# Designing a minibinder for a tRNA methyltransferase

The target is tRNA (guanine(46)-N(7))-methyltransferase from Halieaceae, possibly one domain of it.

Target sequence: MLDSFCGTGTSTRALAARHPDCLVVGVDKSAARLAKHGAAGDGYLLLHAECEAVWQVLAGEGVQLAAHYLLYPNPWPKAAQLKRRVHGHPAFPLLLELGGALELRSNWRLYVEEFGIALHLAGVRAAISTVPSGEPLTPFEAKYRASGHALWRCRARLPGTAG

Starting binder: MKPLEFDPESFKLYEKYAKKYDRLAKKYGGMSPKEDKMTPDEKKEYDEARIKMLEIRFDTMKKNF

Computed backbone of the complex, before any changes:
Amino acid sequence: MLDSFCGTGTSTRALAARHPDCLVVGVDKSAARLAKHGAAGDGYLLLHAECEAVWQVLAGEGVQLAAHYLLYPNPWPKAAQLKRRVHGHPAFPLLLELGGALELRSNWRLYVEEFGIALHLAGVRAAISTVPSGEPLTPFEAKYRASGHALWRCRARLPGTAG
Amino acid sequence: MKPLEFDPESFKLYEKYAKKYDRLAKKYGGMSPKEDKMTPDEKKEYDEARIKMLEIRFDTMKKNF
């Protein structure tokens, strides 16, 4: 199980607790955010790396994911930044190769809807909804829900390499 | 599968609707606007701009597949 853009790794720990039969790997590019995690717990690892570089390595090794969470990636909201969005990035096909149950979450509805279009064009059926109320996966979710803002998610079963 | 790309003409059109979208989004809370607080006319304008942006993105991304 992969937790991409894991921030401080709170979501990685929560996912490991919810899935004791899986190794959960959290990836974030910020050493400062990862340093805030404290001592690592059981059932997960935290990696200081670019997510896209980790995807490239895992896909090159033929890894197939059980699940993949992309939680609140940088949305790159300016029109000039469209290629920086996950679904516009050259690494987007690597997600499809890694497979698994994908869940992307964002506070930006349009980002989630565009991501769903990219999946659809790749032949993958996606479901888009608001994130259900409940225990948050990230401190960001807790903060946004407290202020009354909606959070959005896209869920899909990715094909992997077995295609 | 090719990386997703955006041609200059579609980019200009997308940017036009993005400005309309962003104006209403900022008025009601930024990137995650409180859509239930919009007036019916504002909600219609917001949704129309959002749908146009998605249509342009669909058309441009389709060319890369």
């Amino acid at each position: 199980m992969l937790d991409s853009f894991c921030g401080t790794g709170t979501s990685t720990r929560a996912l490991a607790a919810r899935h004791p039969d899986c190794l959960v790997v959290g990836v974030d590019k910020s050493a400062a955010r990862l340093a805030k995690h404290g001592a690592a717990g059981d059932g997960y690892l935290l990696l200081h790396a670019e997510c896209e570089a980790v995807w490239q390595v895992l896909a090159g090794e033929g890894v197939q994911l059980a699940a993949h969470y992309l939680l609140y990636p940088n949305p790159w909201p300016k029109a000039a930044q469209l290629k920086r969005r996950v679904h516009g990035h050259p690494a987007f096909p690597l997600l499809l190769e890694l497979g698994g149950a994908l869940e992307l979450r964002s506070n930006w509805r349009l980002y989630v809807e565009e991501f769903g279009i990219a999946l659809h064009l790749a032949g993958v059926r996606a479901a888009i909804s608001t994130v259900p109320s409940g225990e948050p996966l990230t401190p960001f979710e807790a903060k946004y829900r407290a202020s009354g803002h909606a959070l959005w998610r896209c869920r899909a079963r990715l094909p992997g390499t077995a295609g | 599968m090719k990386p997703l790309e955006f041609d200059p003409e579609s980019f200009k059109l997308y940017e036009k609707y993005a400005k309309k979208y962003d104006r209403l989004a900022k008025k009601y809370g930024g990137m995650s606007p409180k859509e239930d607080k919009m007036t019916p006319d504002e909600k219609k304008e917001y949704d129309e701009a959002r749908i146009k942006m998605l249509e342009i993105r669909f058309d441009t991304m389709k060319k890369n597949f």

All structures and binding effects here are predicted by computation, not measured.

## The binder's helices

Q: Binder Glu5 grazes target Lys83, Phe11 rests on target Ala79, and Arg50 forms a salt bridge with target Glu113 beside target Arg109. What follows from changing Glu5 to Leu, Phe11 to Met and Arg50 to Ile?

A: The design underperforms the start in silico. It cannot be placed reliably on the target, so contacts offer no explanation.

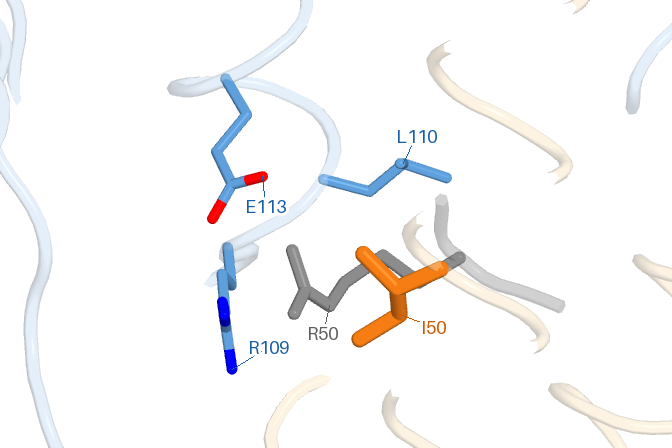
Arg50 to Ile near target Arg109, Leu110 and Glu113, with the old side chain gray, the new one orange and target residues blue. In every panel, a dashed line is a polar contact in that particular model; only those that persist from model to model count as bonds in the text.

Q: Phe58, in the second helix, lies against target Ile117 and Leu121. How does Phe58 to Lys fare?

A: It is strongly favored by the calculation and is carried forward. Lysine keeps both contacts, probably through its hydrocarbon stem. Binder Leu4 and Phe6 gain contacts along target Ala80 to Lys83, while Tyr14 and Arg57 lose polar bonds to target Glu114. The benefit may come from this wider resettling.

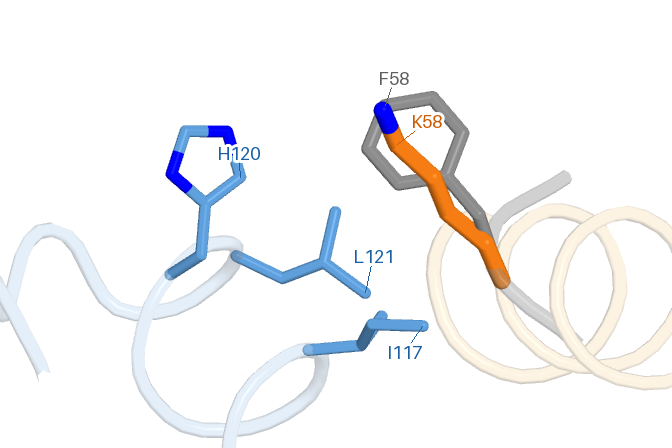
Phe58 to Lys near target Ile117, His120 and Leu121.

## The connecting loop and second helix

Q: Met31, in the loop between the helices, nestles against target Pro75, Pro77 and Trp108. What does Met31 to Ile do?

A: By the model, it is far less likely to bind than the best design so far. Isoleucine touches the same residues, but the previous round's contact shifts reverse, suggesting a change in how the binder sits.

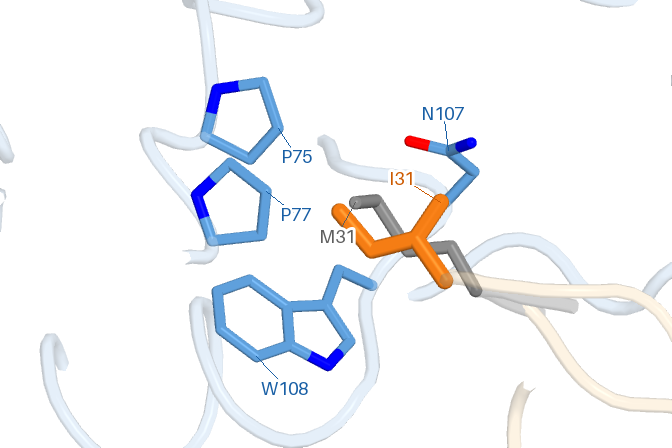
Met31 to Ile near target Pro75, Pro77, Asn107 and Trp108.

Q: Pro3 has no lasting target contact, and Phe11 covers target Ala79 and Ala80. Arg57 meets target Ala79, Leu82 and Glu114, close to the like-charged target Arg85. What about Pro3 to Glu, Phe11 to Arg and Arg57 to Thr?

A: Together they outperform the best design so far in silico, and all are kept. Glu3 touches target Pro90 and pairs with Lys83, Arg11 touches Ala80, and Thr57 retains only Glu114. Binder Leu4 gains backbone hydrogen bonds to target Lys83 and Gly88. A better-anchored N-terminal loop and less repulsion may both help, but no change is isolated.

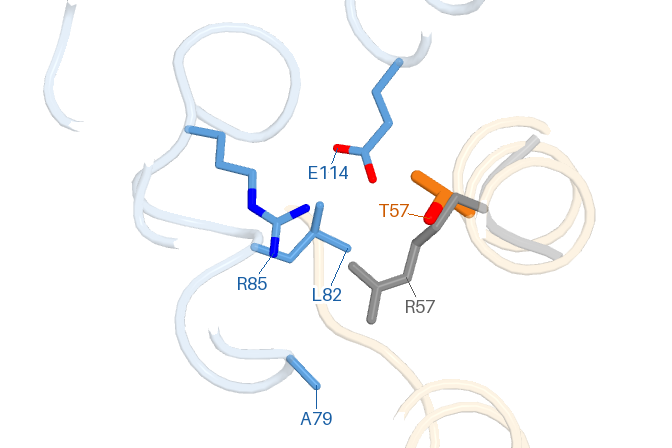
Arg57 to Thr near target Ala79, Leu82, Arg85 and Glu114.

Q: Arg50 bridges to target Glu113 but adjoins the positive target Arg109. What happens with Arg50 to Tyr?

A: The calculation has no clear preference, so Arg50 stays. Tyrosine hydrogen-bonds to target Glu113 and lies against Arg109 and Leu110. Relief from repulsion may be offset by lost salt bridges, including binder Glu35's to target Arg109.

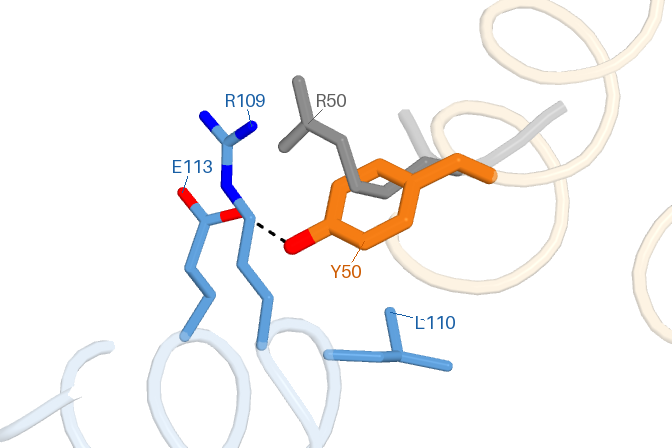
Arg50 to Tyr near target Arg109, Leu110 and Glu113.

Q: Met31 now touches target Asn107 as well as Pro75, Pro77 and Trp108. How does Met31 to Ile fare in this setting?

A: It performs about equally in silico and is not kept. Isoleucine reaches only target Pro75 and Trp108, but other contacts hold. Perhaps the better-anchored binder now tolerates the change.

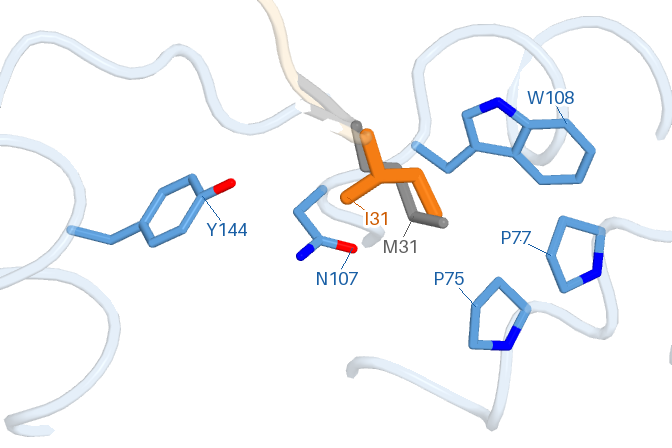
Met31 to Ile near target Pro75, Pro77, Asn107, Trp108 and Tyr144.

Q: Lys34 hydrogen-bonds to target Ser147's backbone and touches Gly148 and His149. Thr57 meets target Glu114, and the terminal Phe65 meets target Phe92, Ala118 and Leu121. What comes of Lys34 to Gln, Thr57 to Ile and Phe65 to Arg?

A: Predicted binding is essentially unchanged, and none is adopted. Gln34 bonds to target Gly148's backbone instead, Ile57 adds target Leu82, and Arg65 disengages. Gains and losses may cancel.

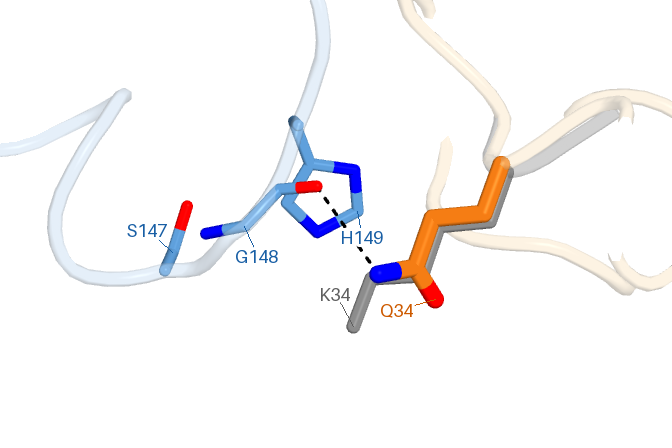
Lys34 to Gln near target Ser147, Gly148 and His149.

## The first helix and flanking loops

Q: Arg11, in the first helix, leans on target Ala80. What does Arg11 to Ala do?

A: The model finds binding about as likely, and Arg11 remains. Alanine only brushes target Ala79, so a long side chain seems unnecessary here.

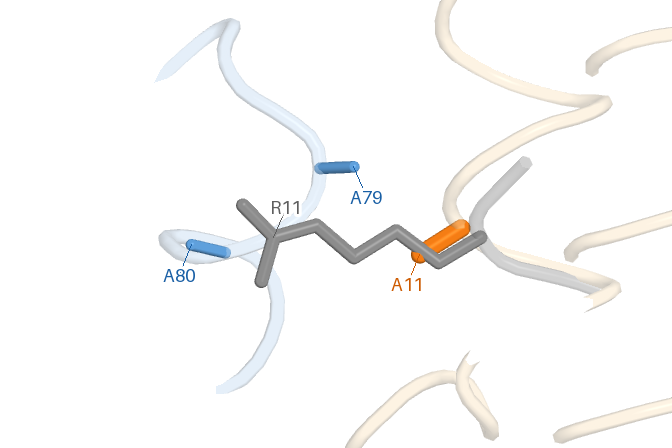
Arg11 to Ala near target Ala79 and Ala80.

Q: Glu5, in the N-terminal loop, now forms a salt bridge with target Lys83. What if the charge is reversed, Glu5 to Lys?

A: The change is neutral in silico and is set aside. Lysine loses the bridge and just skims target Leu82. Binder Glu3 still pairs with target Lys83, which may suffice.

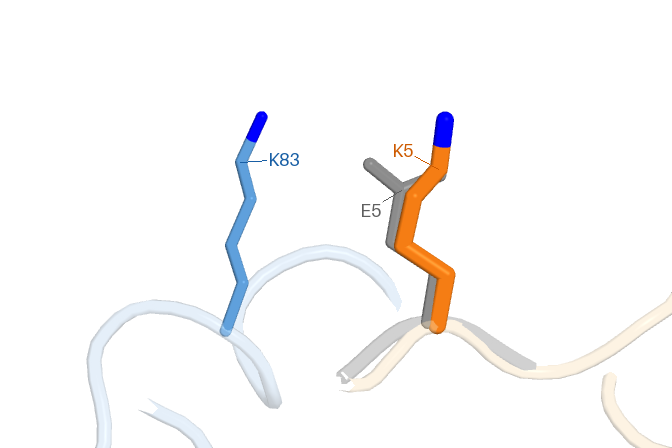
Glu5 to Lys near target Lys83.

Q: Ser32, in the connecting loop, touches target Asn107 and Tyr144 and hydrogen-bonds to His149 and the backbone of Ala150. How does Ser32 to Val fare?

A: The calculation strongly disfavors it. Valine keeps the packing and its backbone bond to target His149, but has no hydroxyl to offer Ala150. Losing that bond, perhaps with added crowding, is the likely cause.

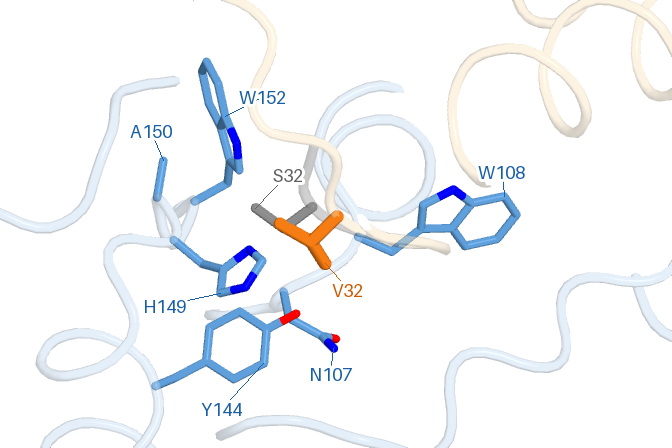
Ser32 to Val near target Asn107, Trp108, Tyr144, His149, Ala150 and Trp152.

Q: Tyr14 rests on target Ala79 and hydrogen-bonds to Arg85 and Glu114. Arg50 pairs with target Glu113, and Met61 sits among target His87, Glu114, Ile117, Ala118 and Leu121. What follows from Tyr14 to Arg, Arg50 to Lys and Met61 to Pro?

A: This design falls far below the best design so far in silico, with no dependable placement on the target. Proline could disrupt the second helix and Arg14 could repel target Arg85, but neither is tested alone.

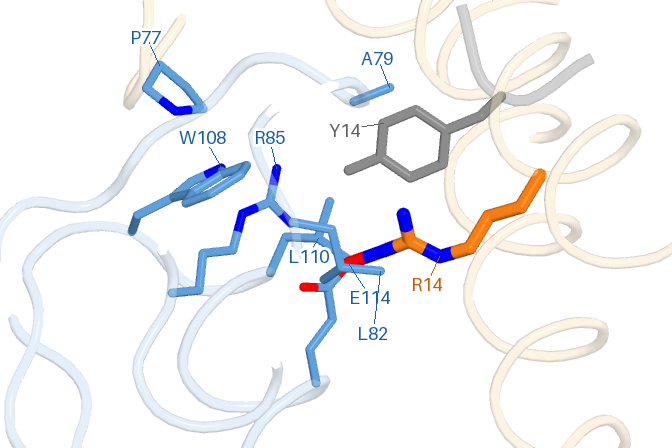
Tyr14 to Arg near target Pro77, Ala79, Leu82, Arg85, Trp108, Leu110 and Glu114.

## The N-terminal loop and helix faces

Q: Leu4 touches target Leu82 and bonds backbone to backbone with Lys83 and Gly88. Glu5 pairs with target Lys83, while Tyr21 grazes target Trp108 and Leu110. What about Leu4 to Phe, Glu5 to Gln and Tyr21 to Val?

A: Binding is less likely, by the model. Phe4 keeps the backbone bonds and adds target His87, but Val21 loses contact, and neither Gln5 nor Glu3 forms a bridge to target Lys83. Leaving that lysine unpaired may contribute.

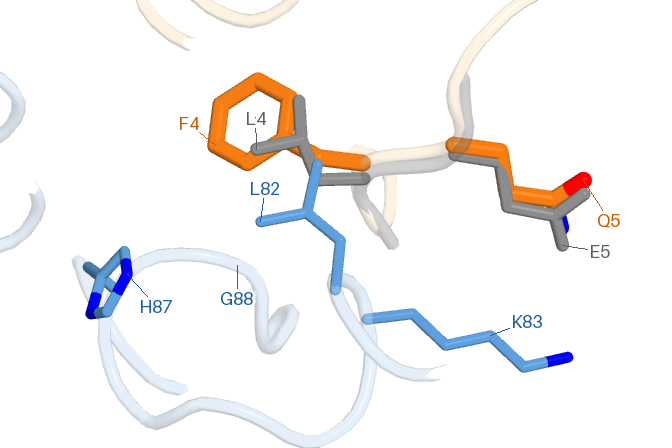
Leu4 to Phe and Glu5 to Gln near target Leu82, Lys83, His87 and Gly88.

Q: Glu3 touches target Pro90 and pairs with Lys83. What does Glu3 to Gln do?

A: The calculation rates it about level, and Glu3 stays. Glutamine touches the same residues, yet the bridges from binder positions 3 and 5 both vanish. Their loss alone is therefore unlikely to explain the previous round.

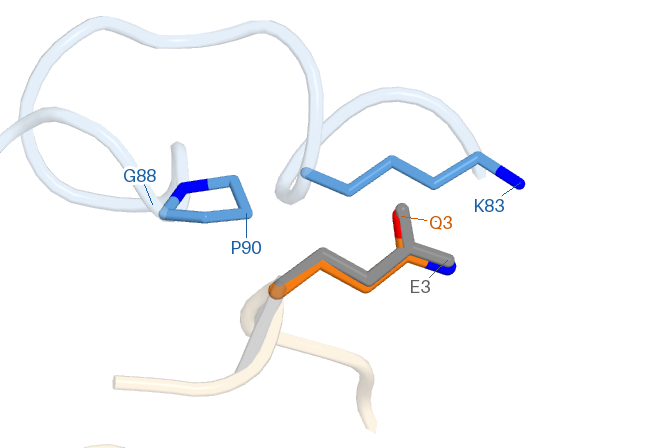
Glu3 to Gln near target Lys83, Gly88 and Pro90.

Q: Met1 lies on target Gly88, Phe92 and Pro93, Arg50 pairs with target Glu113, and Leu54 contacts target Leu110, Glu113, Glu114 and Ile117. How do Met1 to Arg, Arg50 to Phe and Leu54 to Met fare?

A: The combination underperforms in silico. Arg1 keeps target Phe92 and trades its other packing for hydrogen bonds to the His87 and His89 backbone. Met54 keeps leucine's partners, while Phe50 touches target Glu113 without bonding to it. Lost nonpolar or polar contacts could be responsible.

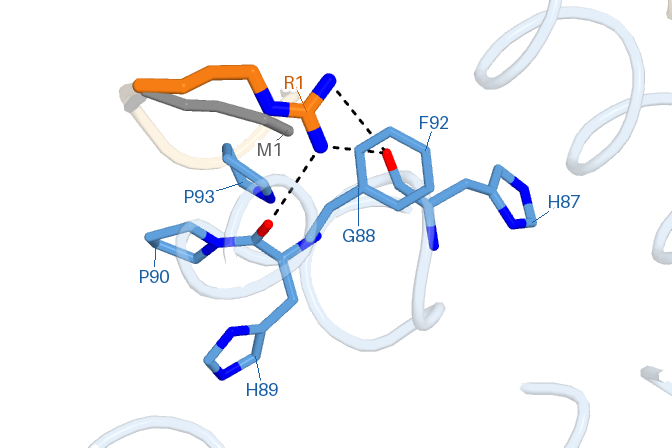
Met1 to Arg near target His87, Gly88, His89, Pro90, Phe92 and Pro93.

Q: Glu5 pairs with target Lys83, Phe6 covers target Ala79 and Leu82, and Arg50 pairs with target Glu113. What comes of Glu5 to Asp, Phe6 to Ile and Arg50 to Met?

A: By the model, binding becomes much less likely. Asp5 disengages, Ile6 keeps phenylalanine's partners, and Met50 touches target Arg109 and Leu110 but leaves Glu113. Binder Leu4 loses its backbone bond to target Lys83, and Met1 shifts. A loosened loop and an unpartnered Glu113 may both matter.

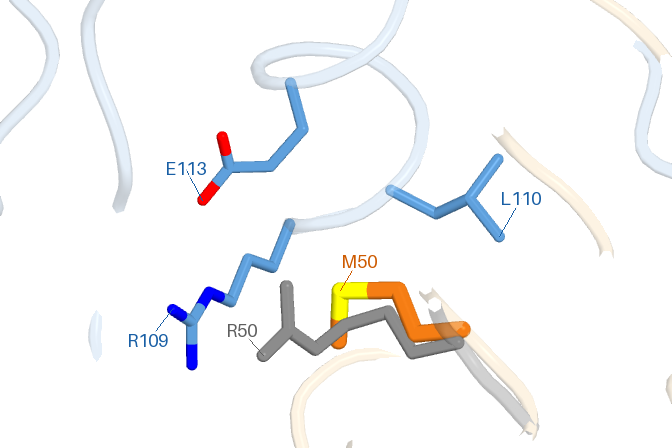
Arg50 to Met near target Arg109, Leu110 and Glu113.

Q: Tyr14 rests on target Ala79 and hydrogen-bonds to Arg85 and Glu114. What does Tyr14 to Phe do?

A: It is neither favored nor disfavored by the calculation, and Tyr14 stays. The ring still meets target Ala79, so the lost hydrogen bonds appear dispensable.

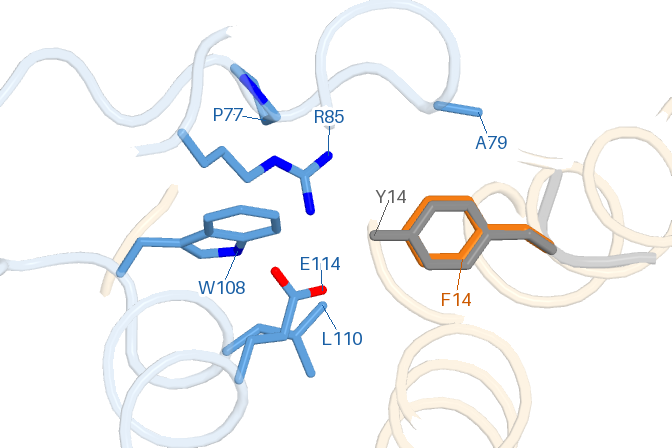
Tyr14 to Phe near target Pro77, Ala79, Arg85, Trp108, Leu110 and Glu114.

## The whole interface

The best design overall carries Pro3 to Glu, Phe11 to Arg, Arg57 to Thr and Phe58 to Lys. It far outperforms the start in silico, with a confidently predicted interface.

Final binder: MKELEFDPESRKLYEKYAKKYDRLAKKYGGMSPKEDKMTPDEKKEYDEARIKMLEITKDTMKKNF

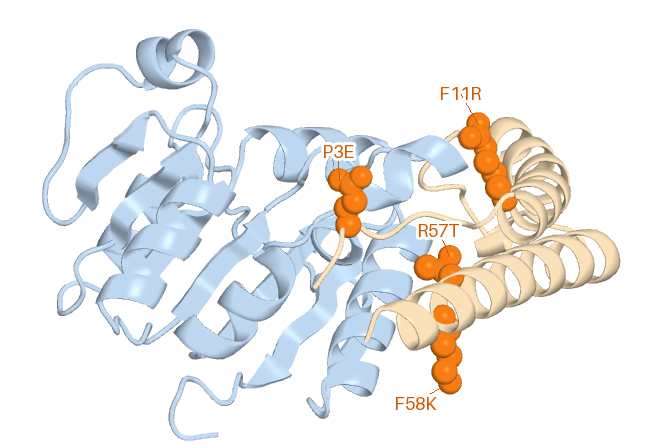
The final complex, with the target pale blue, the binder pale orange and side chains that differ from the start as orange spheres.

The predictions most clearly favor lysine over phenylalanine at binder position 58, beside target Ile117 and Leu121, and serine over valine at 32, where a small hydroxyl side chain reaches the target backbone. Methionine is the safer choice at 31. Nonpolar Met1, Leu4, Phe6, Leu54 and Met61 supply much of the modelled packing, and Leu4's backbone fastens the N-terminal loop, though none is tested alone.

Position 50 accepts arginine or tyrosine, both able to bond to target Glu113. Alanine at 11, phenylalanine at 14 and loss of the acid at either 3 or 5 make little predicted difference. The calculations argue against replacing Ser32's hydroxyl with nonpolar bulk and, more tentatively, against a nonpolar residue at 50 or proline within the second helix, both seen only alongside other changes.